Designing a small binder for an ester cyclase

How does a small protein grip a surface rich in arginine and glycine? Arginine offers positive charge on a flexible stalk, while glycine offers only backbone. This site on an ester cyclase from Actinomycetota has plenty of both, spread over strands, a helix and an extended tail. All structures and binding outcomes here come from prediction, not measurement.

The target: MNSVSERNKHKVRLFVEAVWNQGQLELVDELVAADYIGRVGCAHPGIRGPRGVRQFVASRRRTHPGLYIRIEDQIAEEDRVVTRWQATTSESAGRPPGAPPGAVRCCEGISIVRLIAGKQVDSHTQYSDLTSASAGRSPRSYPGTAGRVRGAQPLATHSPEE

The 90-residue starting binder: GEEVEVRANLTAWYNEEKGQVEIIAEFTYYDEDEGEWMLSIADLDITVPNVESEDLLDEVVEAFLADPEARDMLFEAYAEELGLEYVPPN

Backbone model:
Amino acid sequence: MNSVSERNKHKVRLFVEAVWNQGQLELVDELVAADYIGRVGCAHPGIRGPRGVRQFVASRRRTHPGLYIRIEDQIAEEDRVVTRWQATTSESAGRPPGAPPGAVRCCEGISIVRLIAGKQVDSHTQYSDLTSASAGRSPRSYPGTAGRVRGAQPLATHSPEE
Amino acid sequence: GEEVEVRANLTAWYNEEKGQVEIIAEFTYYDEDEGEWMLSIADLDITVPNVESEDLLDEVVEAFLADPEARDMLFEAYAEELGLEYVPPN
């Protein structure tokens, strides 16, 4: 009984440490189910499958140099794991000599993940930005624009082999 | 194939070391099975060089978004990455 919850917590911890913190994106296929759907906040588009997860993680690691997620707490019951976490970035790490040191950007959040057979099948994450201190690099989001494309392939379900 | 609406959302920052604005364009498409917008598997990196300070970040990105040629370039590159065809506006 408790062993399933403990194994599920381990799987989520592995995902955080290996994929998010170490950038081992090749492990995503092992940890995330093919039919996975993730949600981040109420306005973020959904994240589909291991390909979507790899894209999302890679993008966030590029926009937040030195991104590091620390697990603050975990609670598991049945097939769900709730993880409370804090994310920090070391934006000053890539600055040239003589530049003022940037403040570490902090986010904290809670993710609720459901697992089947040791793989994530869905997740919901809420987070908030904890600091707006004078980090030298502060990504800003802008209202989007739209276009149209045509083709035979699904937009998010097909990927060339790596 | 059918035409699909795709949305581009920009995240940008100023790179003080290089004196430039760096932009990541993330794309979404509508997933009929899920009934909502989903993150596409492709994104694009865009660099706007020769920007003197971070104070110009918003102006630079907003000028990029207002430029029809930049929009065409953006969606053409996205379509090429995924093996699709960009359908320009009329």

The binder's first strand pairs with the target's tail, its third strand pairs with target G46, and its acidic residues meet several arginines. Each design edits the template, the best binder so far. Edited positions always belong to the binder, and the residues they touch belong to the target.

Does L10F leave binding intact? L10, on the first strand, forms a backbone hydrogen bond with Y142. Yes, predicted binding improves, and this becomes the template. F10 keeps the bond and adds contact with G144 and T145, although binder L65 loses T145. The flat ring probably covers the exposed backbone better.

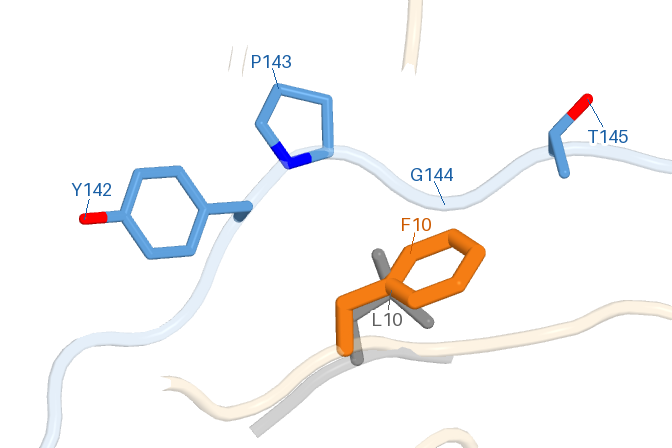
L10F near target Y142, G144 and T145, with the old side chain gray, the new one orange and target residues blue. In every panel, a dashed line is a polar contact in that particular model; some don't hold up in repeat predictions, and the text doesn't count them.

Should we worry that R7K/L57R/E85M might wreck binding? Strand residue R7 grazes T145 and A146, helix residue L57 rests against R140, and loop residue E85 holds R150 by backbone and salt bridge. Yes, predicted binding is far worse, and the template stays. No reliable pose emerges. Removing an acid and placing arginine beside arginine may both hurt.

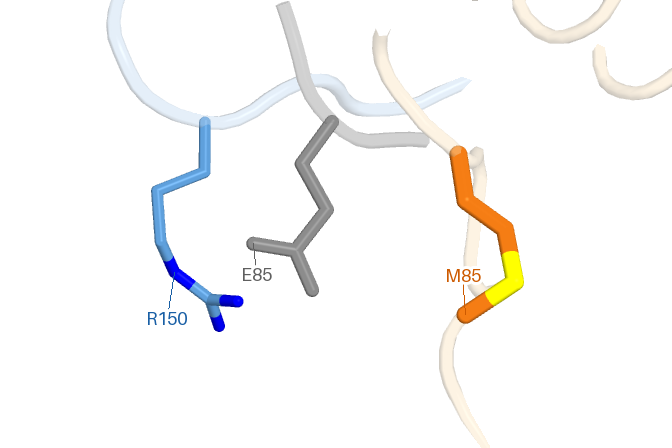
E85M beside target R150, laid onto the template's pose.

Should we prioritize I41Y? I41 sits in a loop against R51. No, predicted binding falls, so we keep the template. Y41 still touches only R51, and the contacts do not explain the decline.

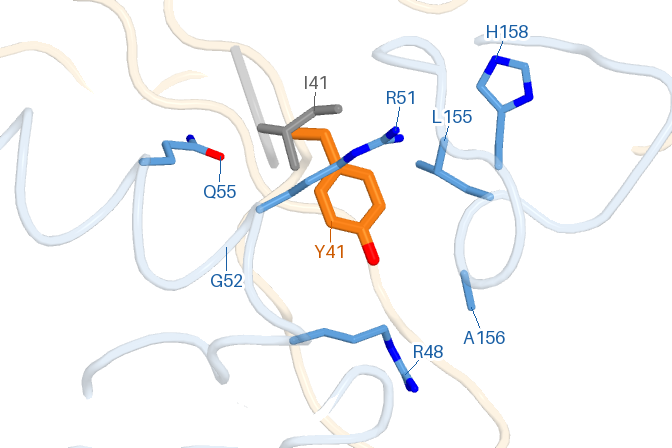
I41Y with target R51, G52, Q55 and L155.

How is binding affected by M38W/I41Y? M38, on the third strand, lies over G46, I47 and R48, while I41 meets R51. Positively, in the prediction, and both edits enter the template. W38 adds I37, and Y41 now also reaches G52 and L155. Since I41Y alone did worse, tryptophan makes the difference here, perhaps by covering more surface and reseating the tyrosine.

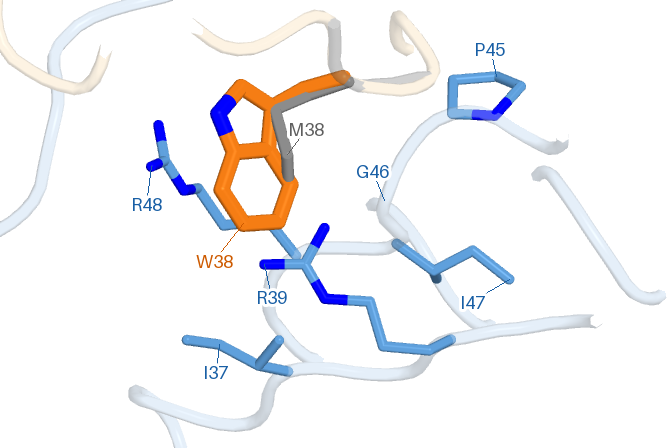
M38W with target I37, G46, I47 and R48.

Does binding survive E5H/A8H/Y29V? On the first strand, E5 brushes A146 and G147, and A8 pairs with the T145 backbone. On the second, Y29 hydrogen-bonds to R48 and touches L155. No, predicted binding is badly impaired, and the edits are dropped. No pose is convincing. Valine cannot supply tyrosine's reach or hydroxyl, but either histidine could also be responsible.

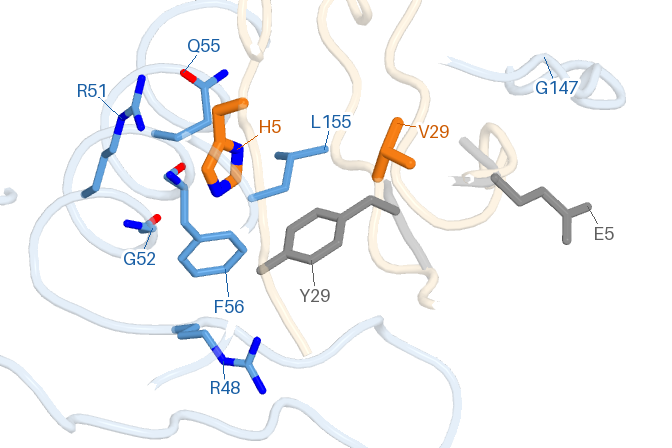
E5H and Y29V laid onto the template's pose, near target R48, G147 and L155.

Is A12V/L57F/D58N cause for concern? A12 pairs with the R140 backbone and touches Y142. In the first helix, L57 leans on R140, while D58 forms a salt bridge with R140 and a hydrogen bond with Y142. No, predicted binding holds about level, and the template stays. V12 and F57 keep the old contacts, and N58 hydrogen-bonds only to R140. That salt bridge seems dispensable, at least in this combination.

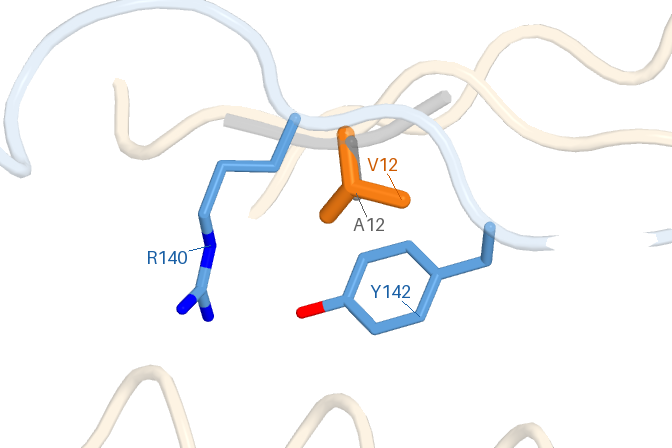
A12V beside target R140 and Y142.

Does R7I deserve priority? R7 now lies against A146. Not particularly, as predicted binding is about unchanged, and we keep R7. I7 touches A146 and G144, while binder F10 loses G144. The position apparently does not need its charge.

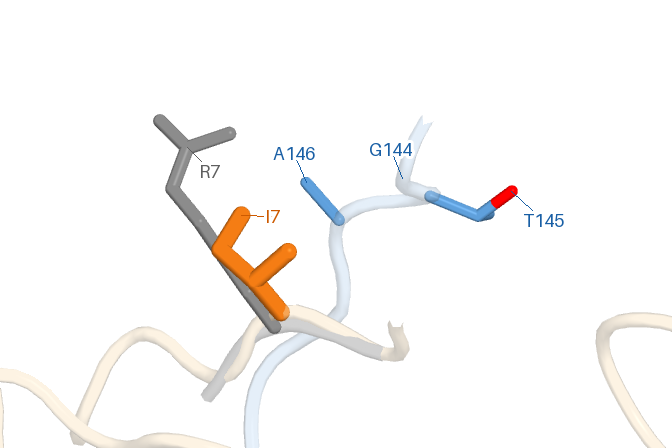
R7I with target G144, T145 and A146.

What does E54N/Y86F do to binding? E54, in the first helix, touches R137, and loop residue Y86 skims R148 and V149. Very little, by prediction, so the template stands. N54 hydrogen-bonds to the G136 backbone, and F86 remains marginal. Both positions probably lie at the fringe of the interface.

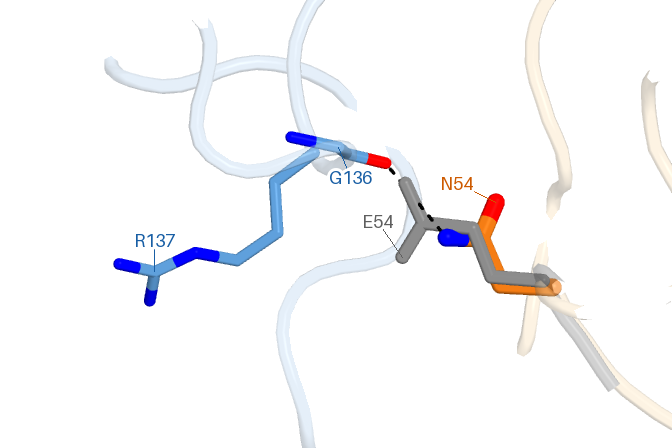
E54N near target G136 and R137.

Does T28V/W38L/A42N leave binding intact? T28, on the second strand, touches P45, W38 covers I37 and G46 through R48, and loop residue A42 grazes Q55. No, predicted binding drops sharply, and nothing is kept. The complex has no dependable pose. Losing the broad ring is a plausible cause, though the other edits cannot be cleared.

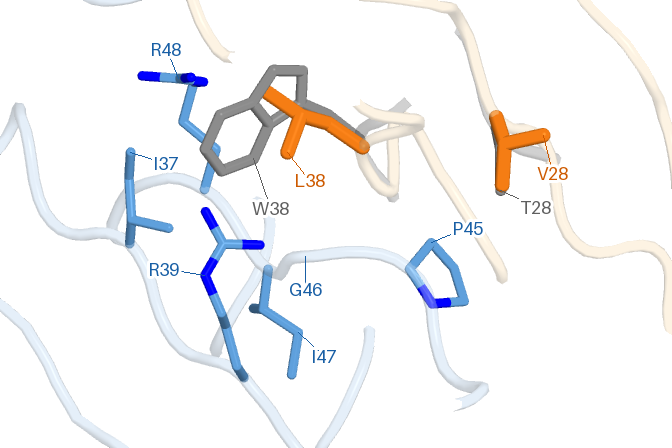
W38L and T28V with target I37, P45, G46, I47 and R48.

Should W37L/W38I/Y86E worry us? W37 pairs with the G46 backbone, W38 spans its patch from I37 to R48, and Y86 skims the tail. Yes, predicted binding is much worse, so the template stays. L37 keeps the bond and adds P45, and E86 remains marginal. I38 touches only R48, and binder Y41 loses L155. The shrunken coverage is a likely contributor.

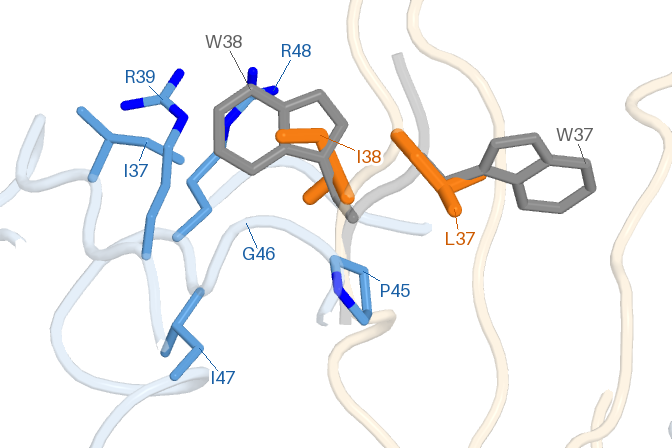
W38I and W37L with target I37, P45, G46, I47 and R48.

Should we put A8P/F10Y/T28S high on our list? A8 pairs with the T145 backbone, F10 pairs with Y142 and touches G144 and T145, and T28 meets P45. Yes, predicted binding rises, and all three join the template. P8 now bonds to and lies against G144, Y10 rests on Y142 and G144, and S28 retains P45. Binder N9 and R71 gain hydrogen bonds to S141 and T145, while binder F75 loses T145 and A146. The tail may fit better in this arrangement, but no single edit can be credited.

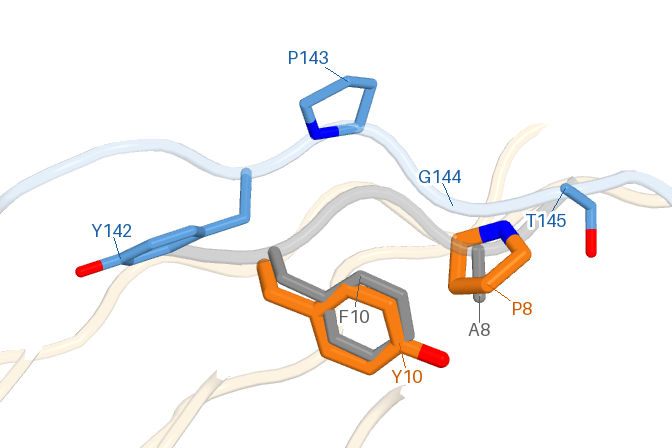
F10Y and A8P along target Y142, P143, G144 and T145.

How does binding respond to V4Q/V87I? V4, on the first strand, pairs with V149 and touches L155. Loop residue V87 pairs with R148 and lies along R148 through R150. Hardly at all, in the prediction, and neither edit is kept. Q4 adds P154 and a hydrogen bond to the L155 backbone, while I87 repeats the old contacts. Binder Y29 loses its own bond to L155, which may cancel the gain.

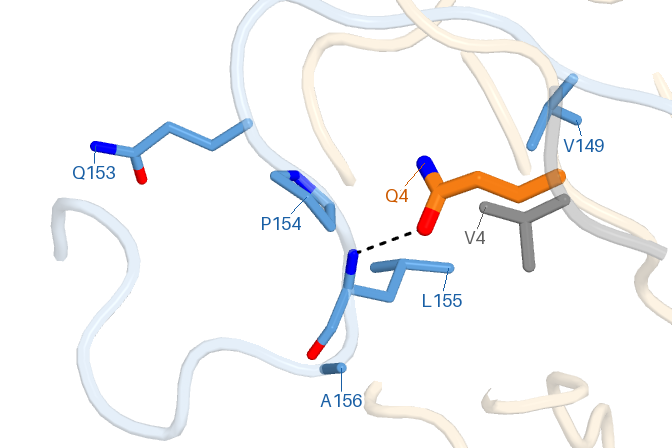
V4Q with target V149, P154 and L155.

Is binding preserved with E54M/R71N? E54 now only brushes G136 and R137, while R71, in the second helix, hydrogen-bonds to T145 and A146. Yes, predicted binding is essentially untouched, and the template stays. M54 lies against R137, and N71 has no lasting target contact. The R71 bonds seem expendable, unless methionine compensates.

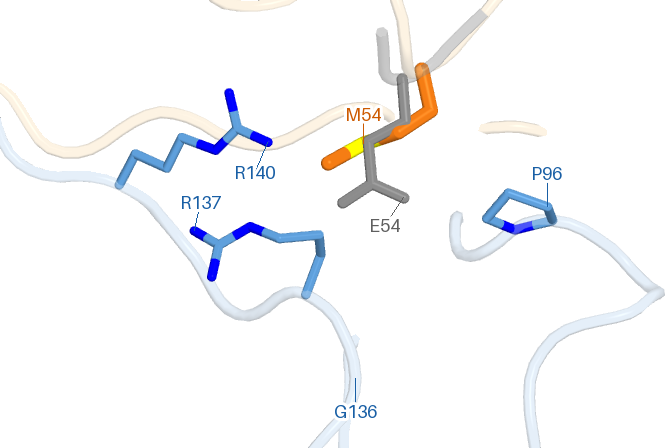
E54M near target G136, R137 and R140.

Should we fear I24R/E26Q/W38H? On the second strand, I24 touches R62, and E26 forms a hydrogen bond with S59 and a salt bridge with R60. W38 now covers R39 as well as its earlier patch. Yes, predicted binding worsens greatly, and the edits are discarded. No trustworthy pose appears. Added positive charge, a lost acid and a smaller ring could each contribute.

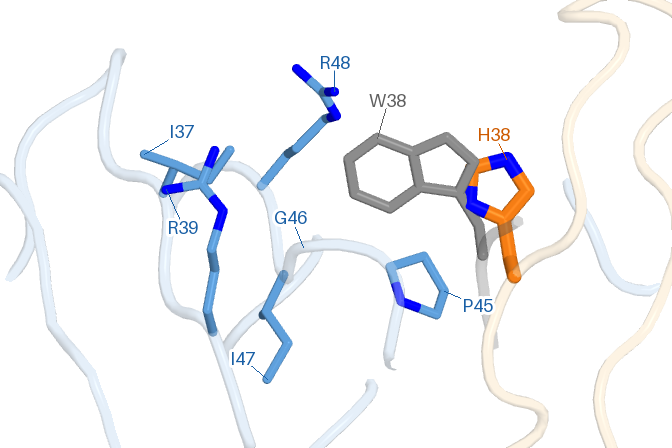
W38H with target I37, R39, G46, I47 and R48.

Is E3Q/L39F worth prioritizing? Loop residue E3 forms salt bridges with R148 and R150. L39, on the third strand, pairs with G46 and touches Q55 and F56. No, predicted binding falls, and we keep the template. Q3 merely touches R148, while F39 retains its contacts and adds H44. The lost salt bridges may be the cost, though the larger ring could also fit poorly.

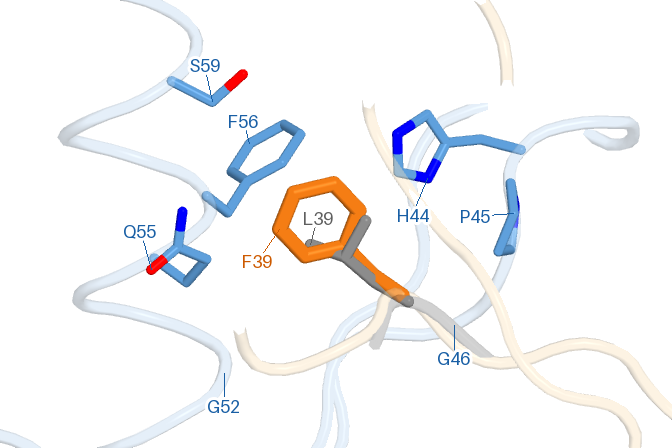
L39F with target H44, G46, Q55 and F56.

How is binding affected by V87I alone? V87 pairs with the R148 backbone and lies along R148, V149 and R150. It isn't, really, according to the prediction, so valine stays. I87 makes the same contacts, suggesting that the extra carbon finds nothing useful.

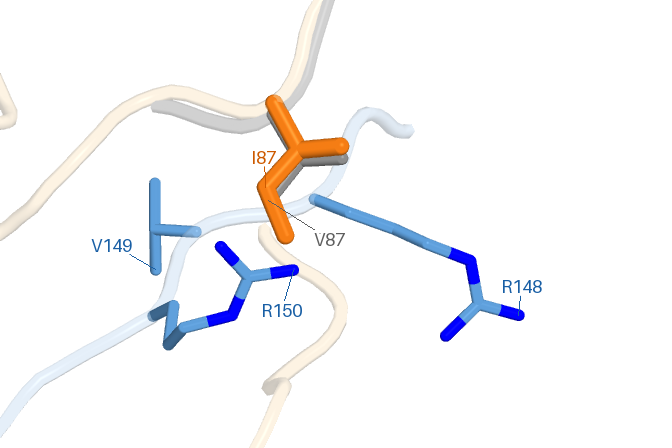
V87I beside target R148, V149 and R150.

The best design overall carries A8P/L10Y/T28S/M38W/I41Y. It is predicted to bind far better than the starting binder, with a confidently modelled interface.

Its sequence: GEEVEVRPNYTAWYNEEKGQVEIIAEFSYYDEDEGEWWLSYADLDITVPNVESEDLLDEVVEAFLADPEARDMLFEAYAEELGLEYVPPN

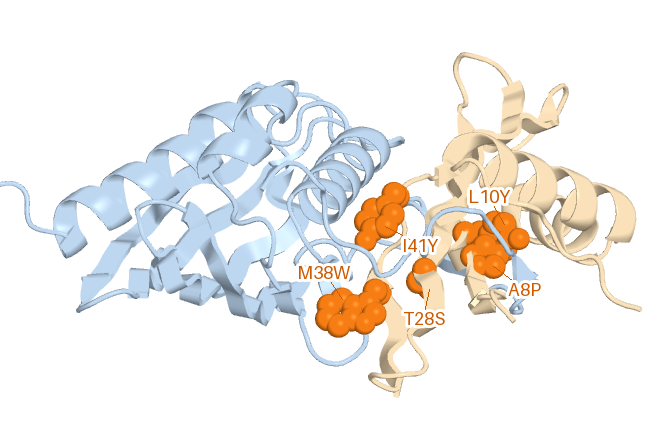
The whole final complex, with the target pale blue, the binder pale orange and side chains that differ from the start as orange spheres.

So what does this target want? The predictions favor backbone pairing from binder positions 4, 6, 8, 10 and 12 along the target's tail, and from 37 and 39 to target G46. They favor an aromatic ring at binder position 10, against target G144, and tryptophan at 38, across target I37, R39 and G46 through R48. Y41 is favored only alongside that tryptophan, and P8 and S28 are supported only together with Y10. Around these, the modelled binder meets target arginines with the acids E3, E26, D31, E34, E36, D43, D58 and E85, while binder positions 7, 54, 71 and 87 appear tolerant.

The predictions argue against replacing W38 with leucine, isoleucine or histidine, neutralizing E3, E26 or E85, shrinking Y29, or placing arginine at 24 or 57, opposite the target's own. Each warning comes from combined edits, so none is established for a single position.